A lysine in a loop of the target, a putative endonuclease from Bacteroidota, was the most distinctive residue of this binding site: the starting nanobody surrounded it with two tryptophans, a tyrosine and an aspartate. Every structure and outcome described here was predicted by computation, and binding was never measured.

The target sequence, possibly a single domain of the protein: MIYSVYILYSDTSDRYYIGHTGNVEKRLYEHNNPEVQTKYTSKYLPWRIVAHIEVSQDRGEAMKLERFIKQQKSRNFIESLIANQKDIEFIEKLMSSALSKSQ

The starting nanobody: EVQLVESGGGLVQAGGSLRLSCAASGSISSIYVMGWYRQAPGKQRVVVASIFSKGTTYYSNSVKGRFTISRDNAKNTVYLQMNSLKPEDTAVYYCWLGDYSTPDYWGQGTQVTVSS

A model of the two together, with the target as the first chain:
């Protein structure tokens, strides 16, 4: 099982949401289904995936990447990640930074 | 299902201009991010420019100020205006649509060659 980090976008609210999962399609369904999701994400339906980064079989590494992205507290960083998500060198540097800053 | 066809590549002298087009066979109005990547011989594919559904743009540092990306949802087309071209811009340019509800959509690529 490969764990991934994903970024969701809400067109209705212009908001991003960052999470990790072992099954991106199932997780997207959960975020868009009011009976399954938290009250926060239900306020900004619908959500769509705008970035998907496969990390590894180690959930802890996906959690570190998610935390690293959130810690930047930057919409510009999120959008730069979305633009670069198919750039292998960018993704490798991102992963290296995230795993080396585990705190 | 969306298919992409790039056009507008070619041979140009340094300092010249080209305009790339990427025509989509289906509607692009719902696609959040669209863009151009390029791959030079023997190198990895890298980002050139992206445009988001809200009109926000992203440019790699190597092309800022020289390249302009735009989209026309009515024509289902994304454009890359490339000015002040340099030999370092020589690559195959690929159009990309980011829709992770379906498989990634990539074009076949168009060659840009900039001679000194």

Residues are numbered sequentially along each chain, not by an antibody scheme. The lysine was target K86. Binder Y37, W96 and W106 lay against it, and D104 paired with its charge. In CDR1, Y32 nestled among target strand residues Y9, Y16, R48 and V50 and hydrogen-bonded to Y16. In CDR2, F52 and Y58 covered the target helix from E79 to N84, while K54 formed a salt bridge with target D14. In CDR3, Y100 touched target I49, A51, H52 and Q85. Each candidate was made from the incumbent, the best design so far, and compared with it.

The first candidate, Y32V/W96T, was predicted to be strongly deleterious. It could not be placed reliably on the target, so its contacts were unknown. Both mutations traded a broad aromatic ring for a short, branched side chain. Valine probably could not span the strand patch that Y32 had covered, nor threonine replace W96 against target Q85 and K86, but their effects could not be separated.

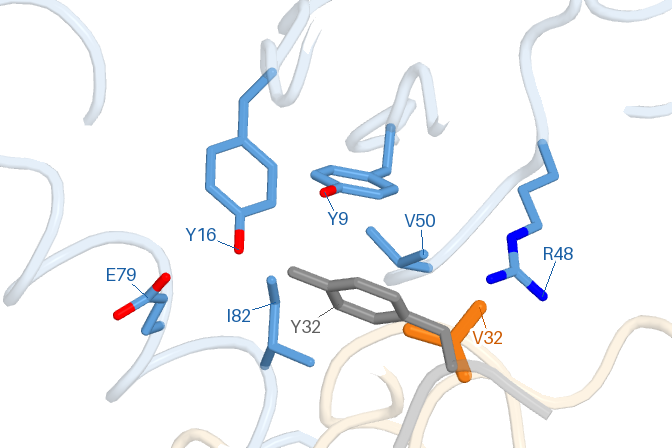
Y32V beside target Y9, Y16, R48 and V50 in superposed models, with the old side chain gray, the new one orange and target residues blue. Here and below, any dashes link polar atoms that lie close in one sampled model; the text counts only contacts that most of the models share.

Y32P alone was predicted to diminish binding. Proline kept the contact with target V50 but gave up Y9, Y16 and R48, along with the hydrogen bond to Y16. Elsewhere, among other shifts, binder V46 and V47 lost their hold on target D87. The tyrosine's ring and hydroxyl therefore seemed useful, although proline may also have distorted the loop. The starting design remained the incumbent.

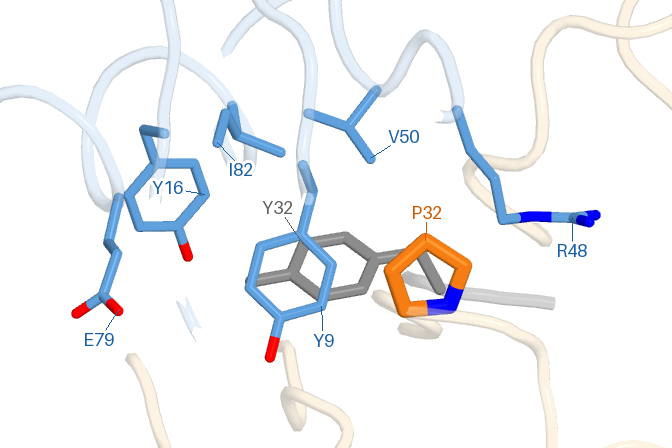
Y32P with target Y9, Y16, R48 and V50.

S101V, in CDR3, was computed to be favorable. Neither serine nor valine made a steady contact with the target here, though binder W96 gained one with target A83. Valine prefers an extended backbone and may have helped shape the loop, but the contacts offered no direct explanation. This candidate became the incumbent, and V101 was carried forward.

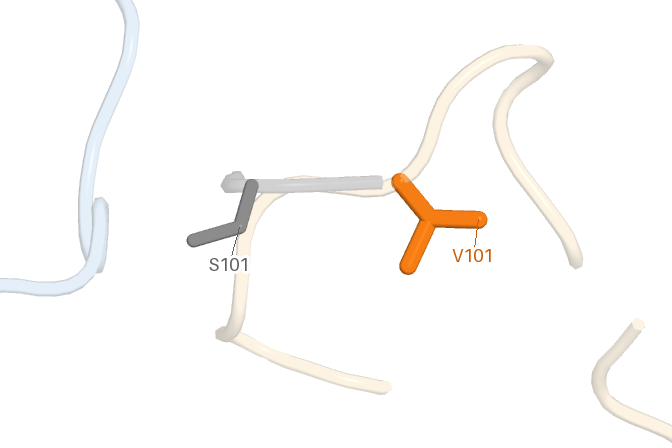
S101V in superposed models, with no target residue near enough to be drawn.

The G98Q candidate was predicted to bind much more weakly. In the incumbent, the backbone of this CDR3 glycine hydrogen-bonded to target Q85; with glutamine, no dependable binding arrangement emerged. A long polar side chain may have been poorly suited to a spot near the target's nonpolar I49 and V50, where its amide could lose water without finding a partner.

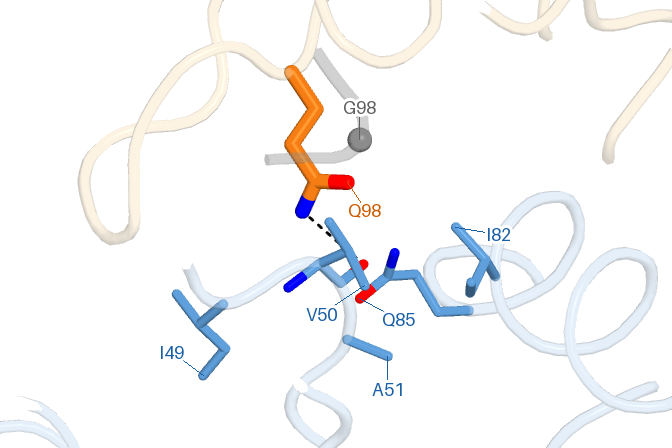
G98Q among target I49, V50, A51, I82 and Q85.

The neighboring CDR1 mutations I31V/Y32R were computed to be highly unfavorable, and the nanobody's position became uncertain. Binder I31 had only grazed target R48, whereas Y32 had made extensive contacts. Arginine was thus the likelier cause, since it removed the ring and could have brought a positive charge close to target R48, but the pairing left that unproven.

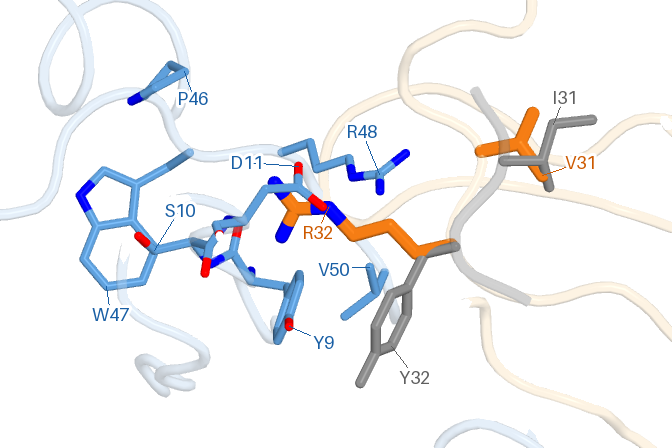
I31V/Y32R in superposed models, near target Y9, D11, R48 and V50.

V33I/Y100T was predicted to be deleterious. In CDR1, a faint contact between V33 and target I82 gave way to isoleucine resting on target A83. Binder Y100 sat differently in the incumbent than at the start, lying against target V24, E25, I49 and H52 and sharing a backbone hydrogen bond with I49. Threonine held no steady contact there. Binder Y32 gained target I82, while W96 lost target A83. The missing aromatic surface plausibly outweighed the gains in this version of the loop.

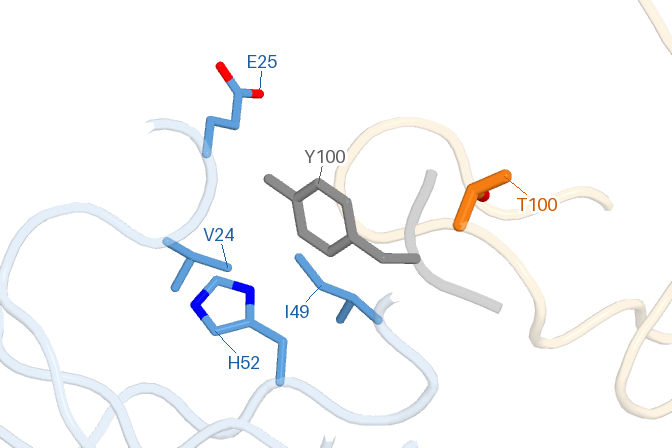
Y100T with target V24, E25, I49 and H52.

T56S, which removed one methyl group from CDR2, was predicted to diminish binding sharply. Threonine had only brushed target E79, and serine formed a hydrogen bond to it. Farther away, binder V47 lost its backbone hydrogen bond to target D87, and W96 lost contact with target A83. These changes did not readily explain so large an effect, but they showed that a new hydrogen bond need not improve a design.

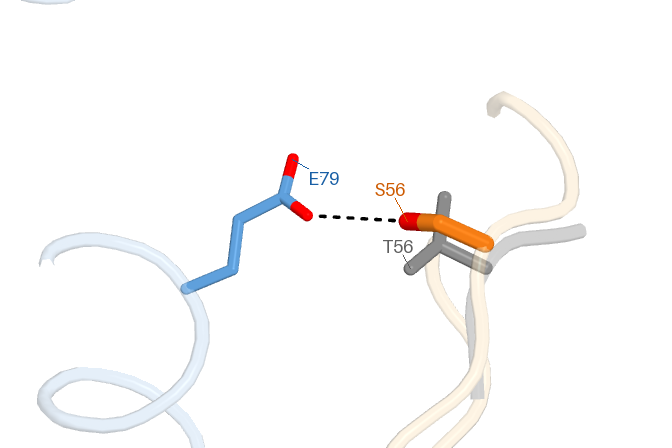
T56S next to target E79.

For Y32L/F52Q, the computed effect was very unfavorable, with no trustworthy model of the complex. Leucine kept position 32 hydrophobic but lacked the flat ring and the hydroxyl that had engaged target Y16. Glutamine replaced the phenyl ring lying on target E79 and I82 with a flexible polar group. The candidate may thus have lost its fit to the strands and the helix at once.

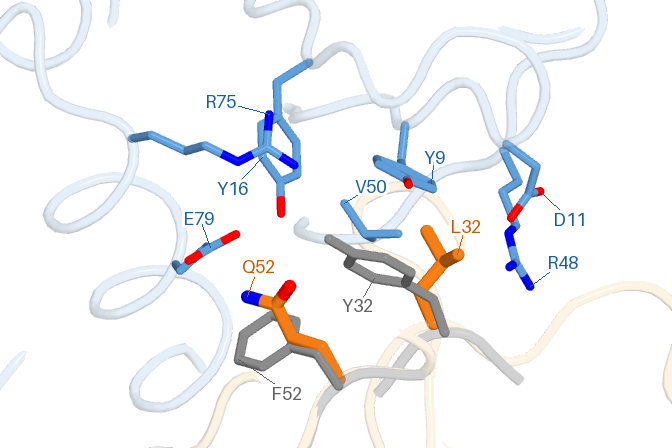
Y32L/F52Q in superposed models, with target Y9, Y16, R48, V50 and E79.

Y32D/Y100F was predicted to be severely deleterious, and its placement was unresolved. Phenylalanine preserved the ring at binder position 100, removing only a hydroxyl. Aspartate at position 32 was the more drastic change, putting a small charged group where a ring had met target Y9, Y16 and V50. Stripping water from a carboxylate is costly, which made Y32D the more plausible cause, though it was not tested alone.

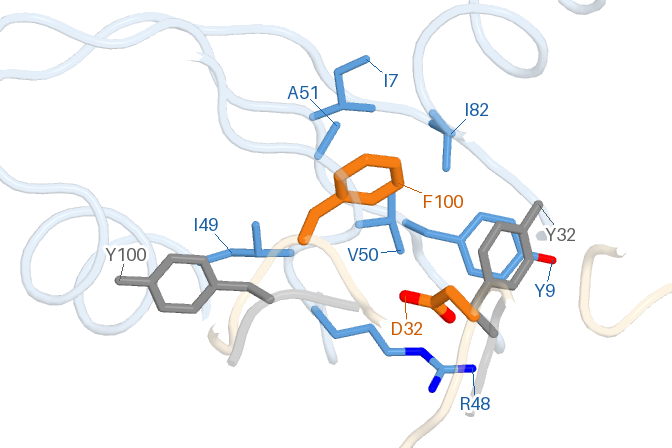
Y32D/Y100F in superposed models, near target Y9, R48, I49, V50 and A51.

With K54D/Y100R, the nanobody was predicted to bind far more weakly and had no well-defined position on the target. Reversing the charge at binder position 54 removed the salt bridge to target D14 and could have set two acids against each other. Arginine at position 100 replaced a well-packed ring with a positive charge in the neighborhood of target R48. Either could have contributed.

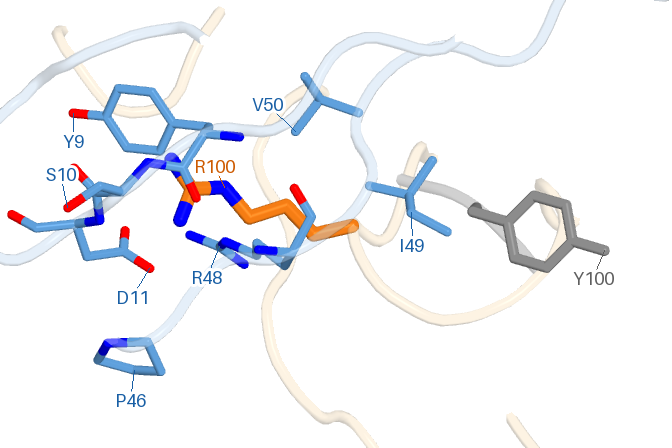
Y100R in superposed models, beside target R48, I49 and V50.

The CDR3 pair D99E/Y100N was computed to be strongly unfavorable. Binder D99 had formed a salt bridge with target R48, but glutamate, with the same charge and one more methylene, found no lasting partner. Asparagine touched target R48 and I49, yet lacked the tyrosine's reach to V24, E25 and H52 and its backbone bond to I49. The links from binder V47 to target D87 and from binder W96 to target A83 also disappeared, suggesting a poorer fit beyond the mutated residues.

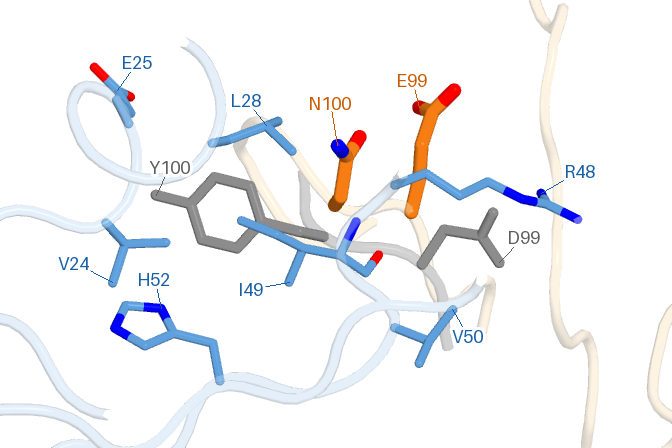
D99E/Y100N with target V24, E25, R48, I49 and H52.

S30T/F52R was predicted to diminish binding greatly, leaving the geometry of the complex in doubt. In the incumbent, S30 of CDR1 made only glancing contact with target R48, and threonine was a modest substitution. Arginine at binder position 52 might in principle have paired with target E79, but it was probably a poor substitute for a phenyl ring against target I82. Neither mutation was tested by itself.

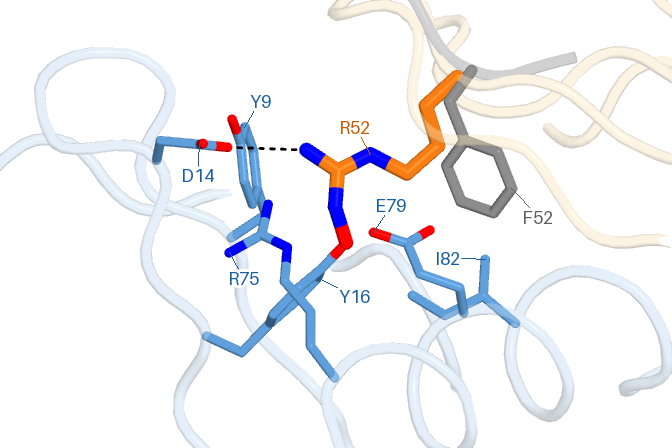
F52R near target Y16, R75, E79 and I82.

I31E/D104E was predicted to be highly deleterious, and no reliable contacts could be read from it. The first mutation put a charge in place of an isoleucine that scarcely met target R48 but may have supported CDR1. The second lengthened the CDR3 acid paired with target K86. Salt bridges depend on distance and angle, so even this conservative change could have mattered. The incumbent still carried only S101V.

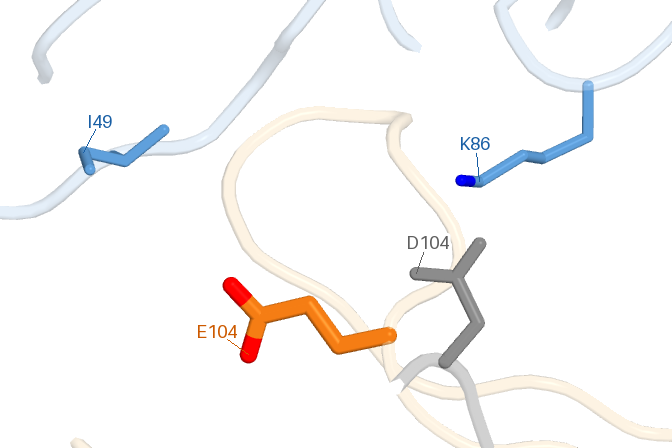
D104E in superposed models, with target I49 and K86.

G98L/D99K was predicted to boost binding. Leucine settled against target V50, replacing the glycine's backbone bond to target Q85. At position 99, the salt bridge to target R48 gave way to a hydrogen bond from the lysine's backbone to that same residue. Binder V101 now paired backbone to backbone with target I49 and touched A51, and binder Y32 reached target I82, although V47 lost its bond to target D87. CDR3 appeared to have reseated along the target strand, perhaps helped by the new hydrophobic contact. Both mutations entered the incumbent, and the credit belonged to the pair.

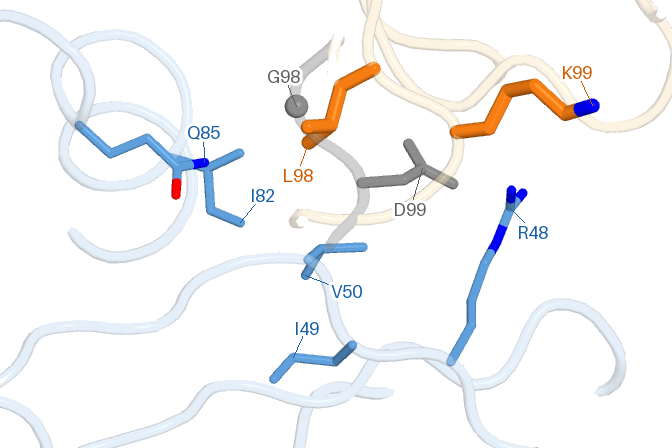
G98L/D99K alongside target R48, I49, V50, I82 and Q85.

The T56S/Y100T candidate was predicted to bind more tightly and became the incumbent. Serine again hydrogen-bonded to target E79, which T56 had hardly reached. In the rearranged CDR3, Y100 had been resting only on target R48, and threonine exchanged that contact for a hydrogen bond to the backbone of target I49. Both mutations had appeared in losing candidates earlier. The tyrosine now had fewer contacts to give up, which may explain why threonine suited this loop. Whether S56 helped or was merely tolerated remained unclear.

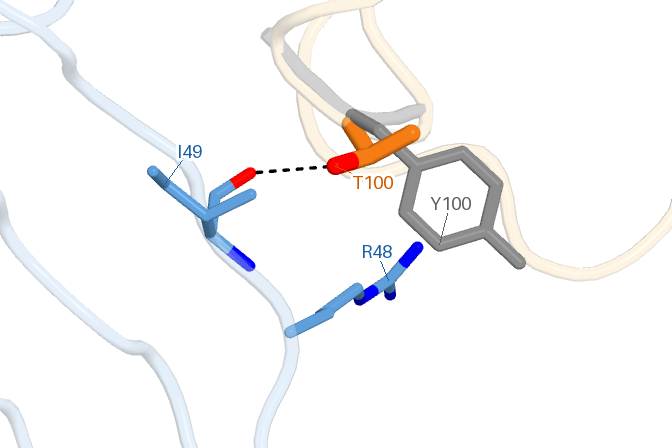
Y100T beside target R48 and I49.

L98E was computed to be very unfavorable and was not kept. Leucine had lain against target V50, and with glutamate the nanobody could no longer be positioned with confidence. Together with G98Q, this suggested that the site could accommodate a nonpolar side chain, at least alongside K99, but disfavored polar ones of similar size.

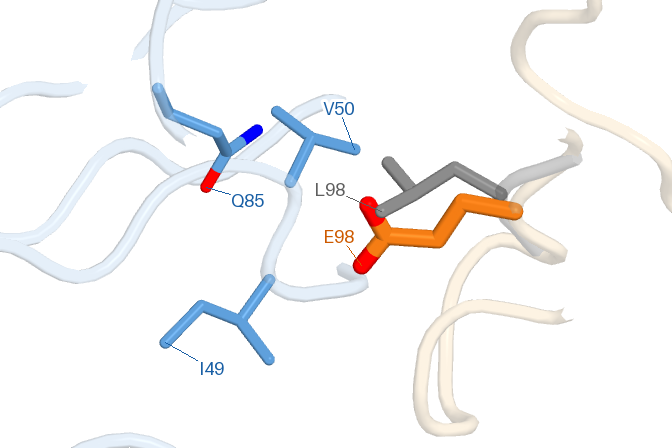
L98E in superposed models, with target I49, V50 and Q85.

The best design overall was T56S/G98L/D99K/Y100T/S101V, which was predicted to bind much more tightly than the starting nanobody and had a confidently modelled interface.

Its sequence: EVQLVESGGGLVQAGGSLRLSCAASGSISSIYVMGWYRQAPGKQRVVVASIFSKGSTYYSNSVKGRFTISRDNAKNTVYLQMNSLKPEDTAVYYCWLLKTVTPDYWGQGTQVTVSS

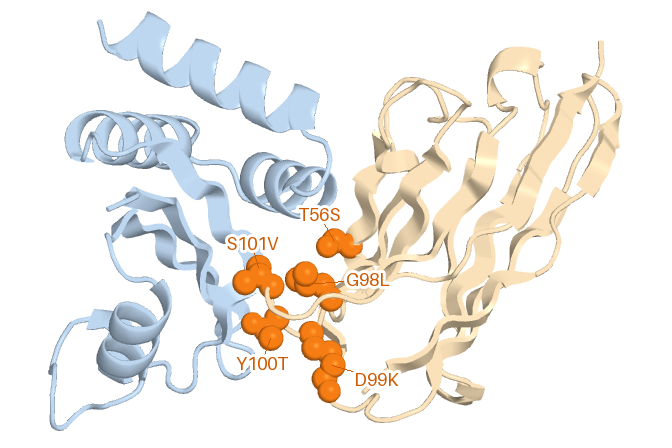
The whole final complex, with the target pale blue, the binder pale orange and the side chains that differ from the start as orange spheres.

Taken together, the predictions favored a binder whose CDR3 ran along the target strand from R48 to H52. That meant nonpolar side chains at binder positions 98 and 101, backbone hydrogen bonds from 99 and 101, and, in that arrangement, a small hydroxyl-bearing residue at 100. They also favored tyrosine at binder position 32, covering target Y9, Y16, V50 and I82. The best design kept aromatic F52 and Y58 on the target helix, S56 bonded to target E79, K54 beside target D14, and Y37, W96, W106 and acidic D104 around target K86, though support for these came from contacts or paired mutations.

The predictions disfavored replacing binder Y32 or putting a long polar or acidic side chain at 98. Candidates that removed the ring at 52 or 96, reversed the charge at 54 or lengthened the acid at 104 also fared badly, always with a second mutation present. Substitutions at 56 and 100 were favored only together and after CDR3 had shifted, so their predicted value depended on the rest of the design.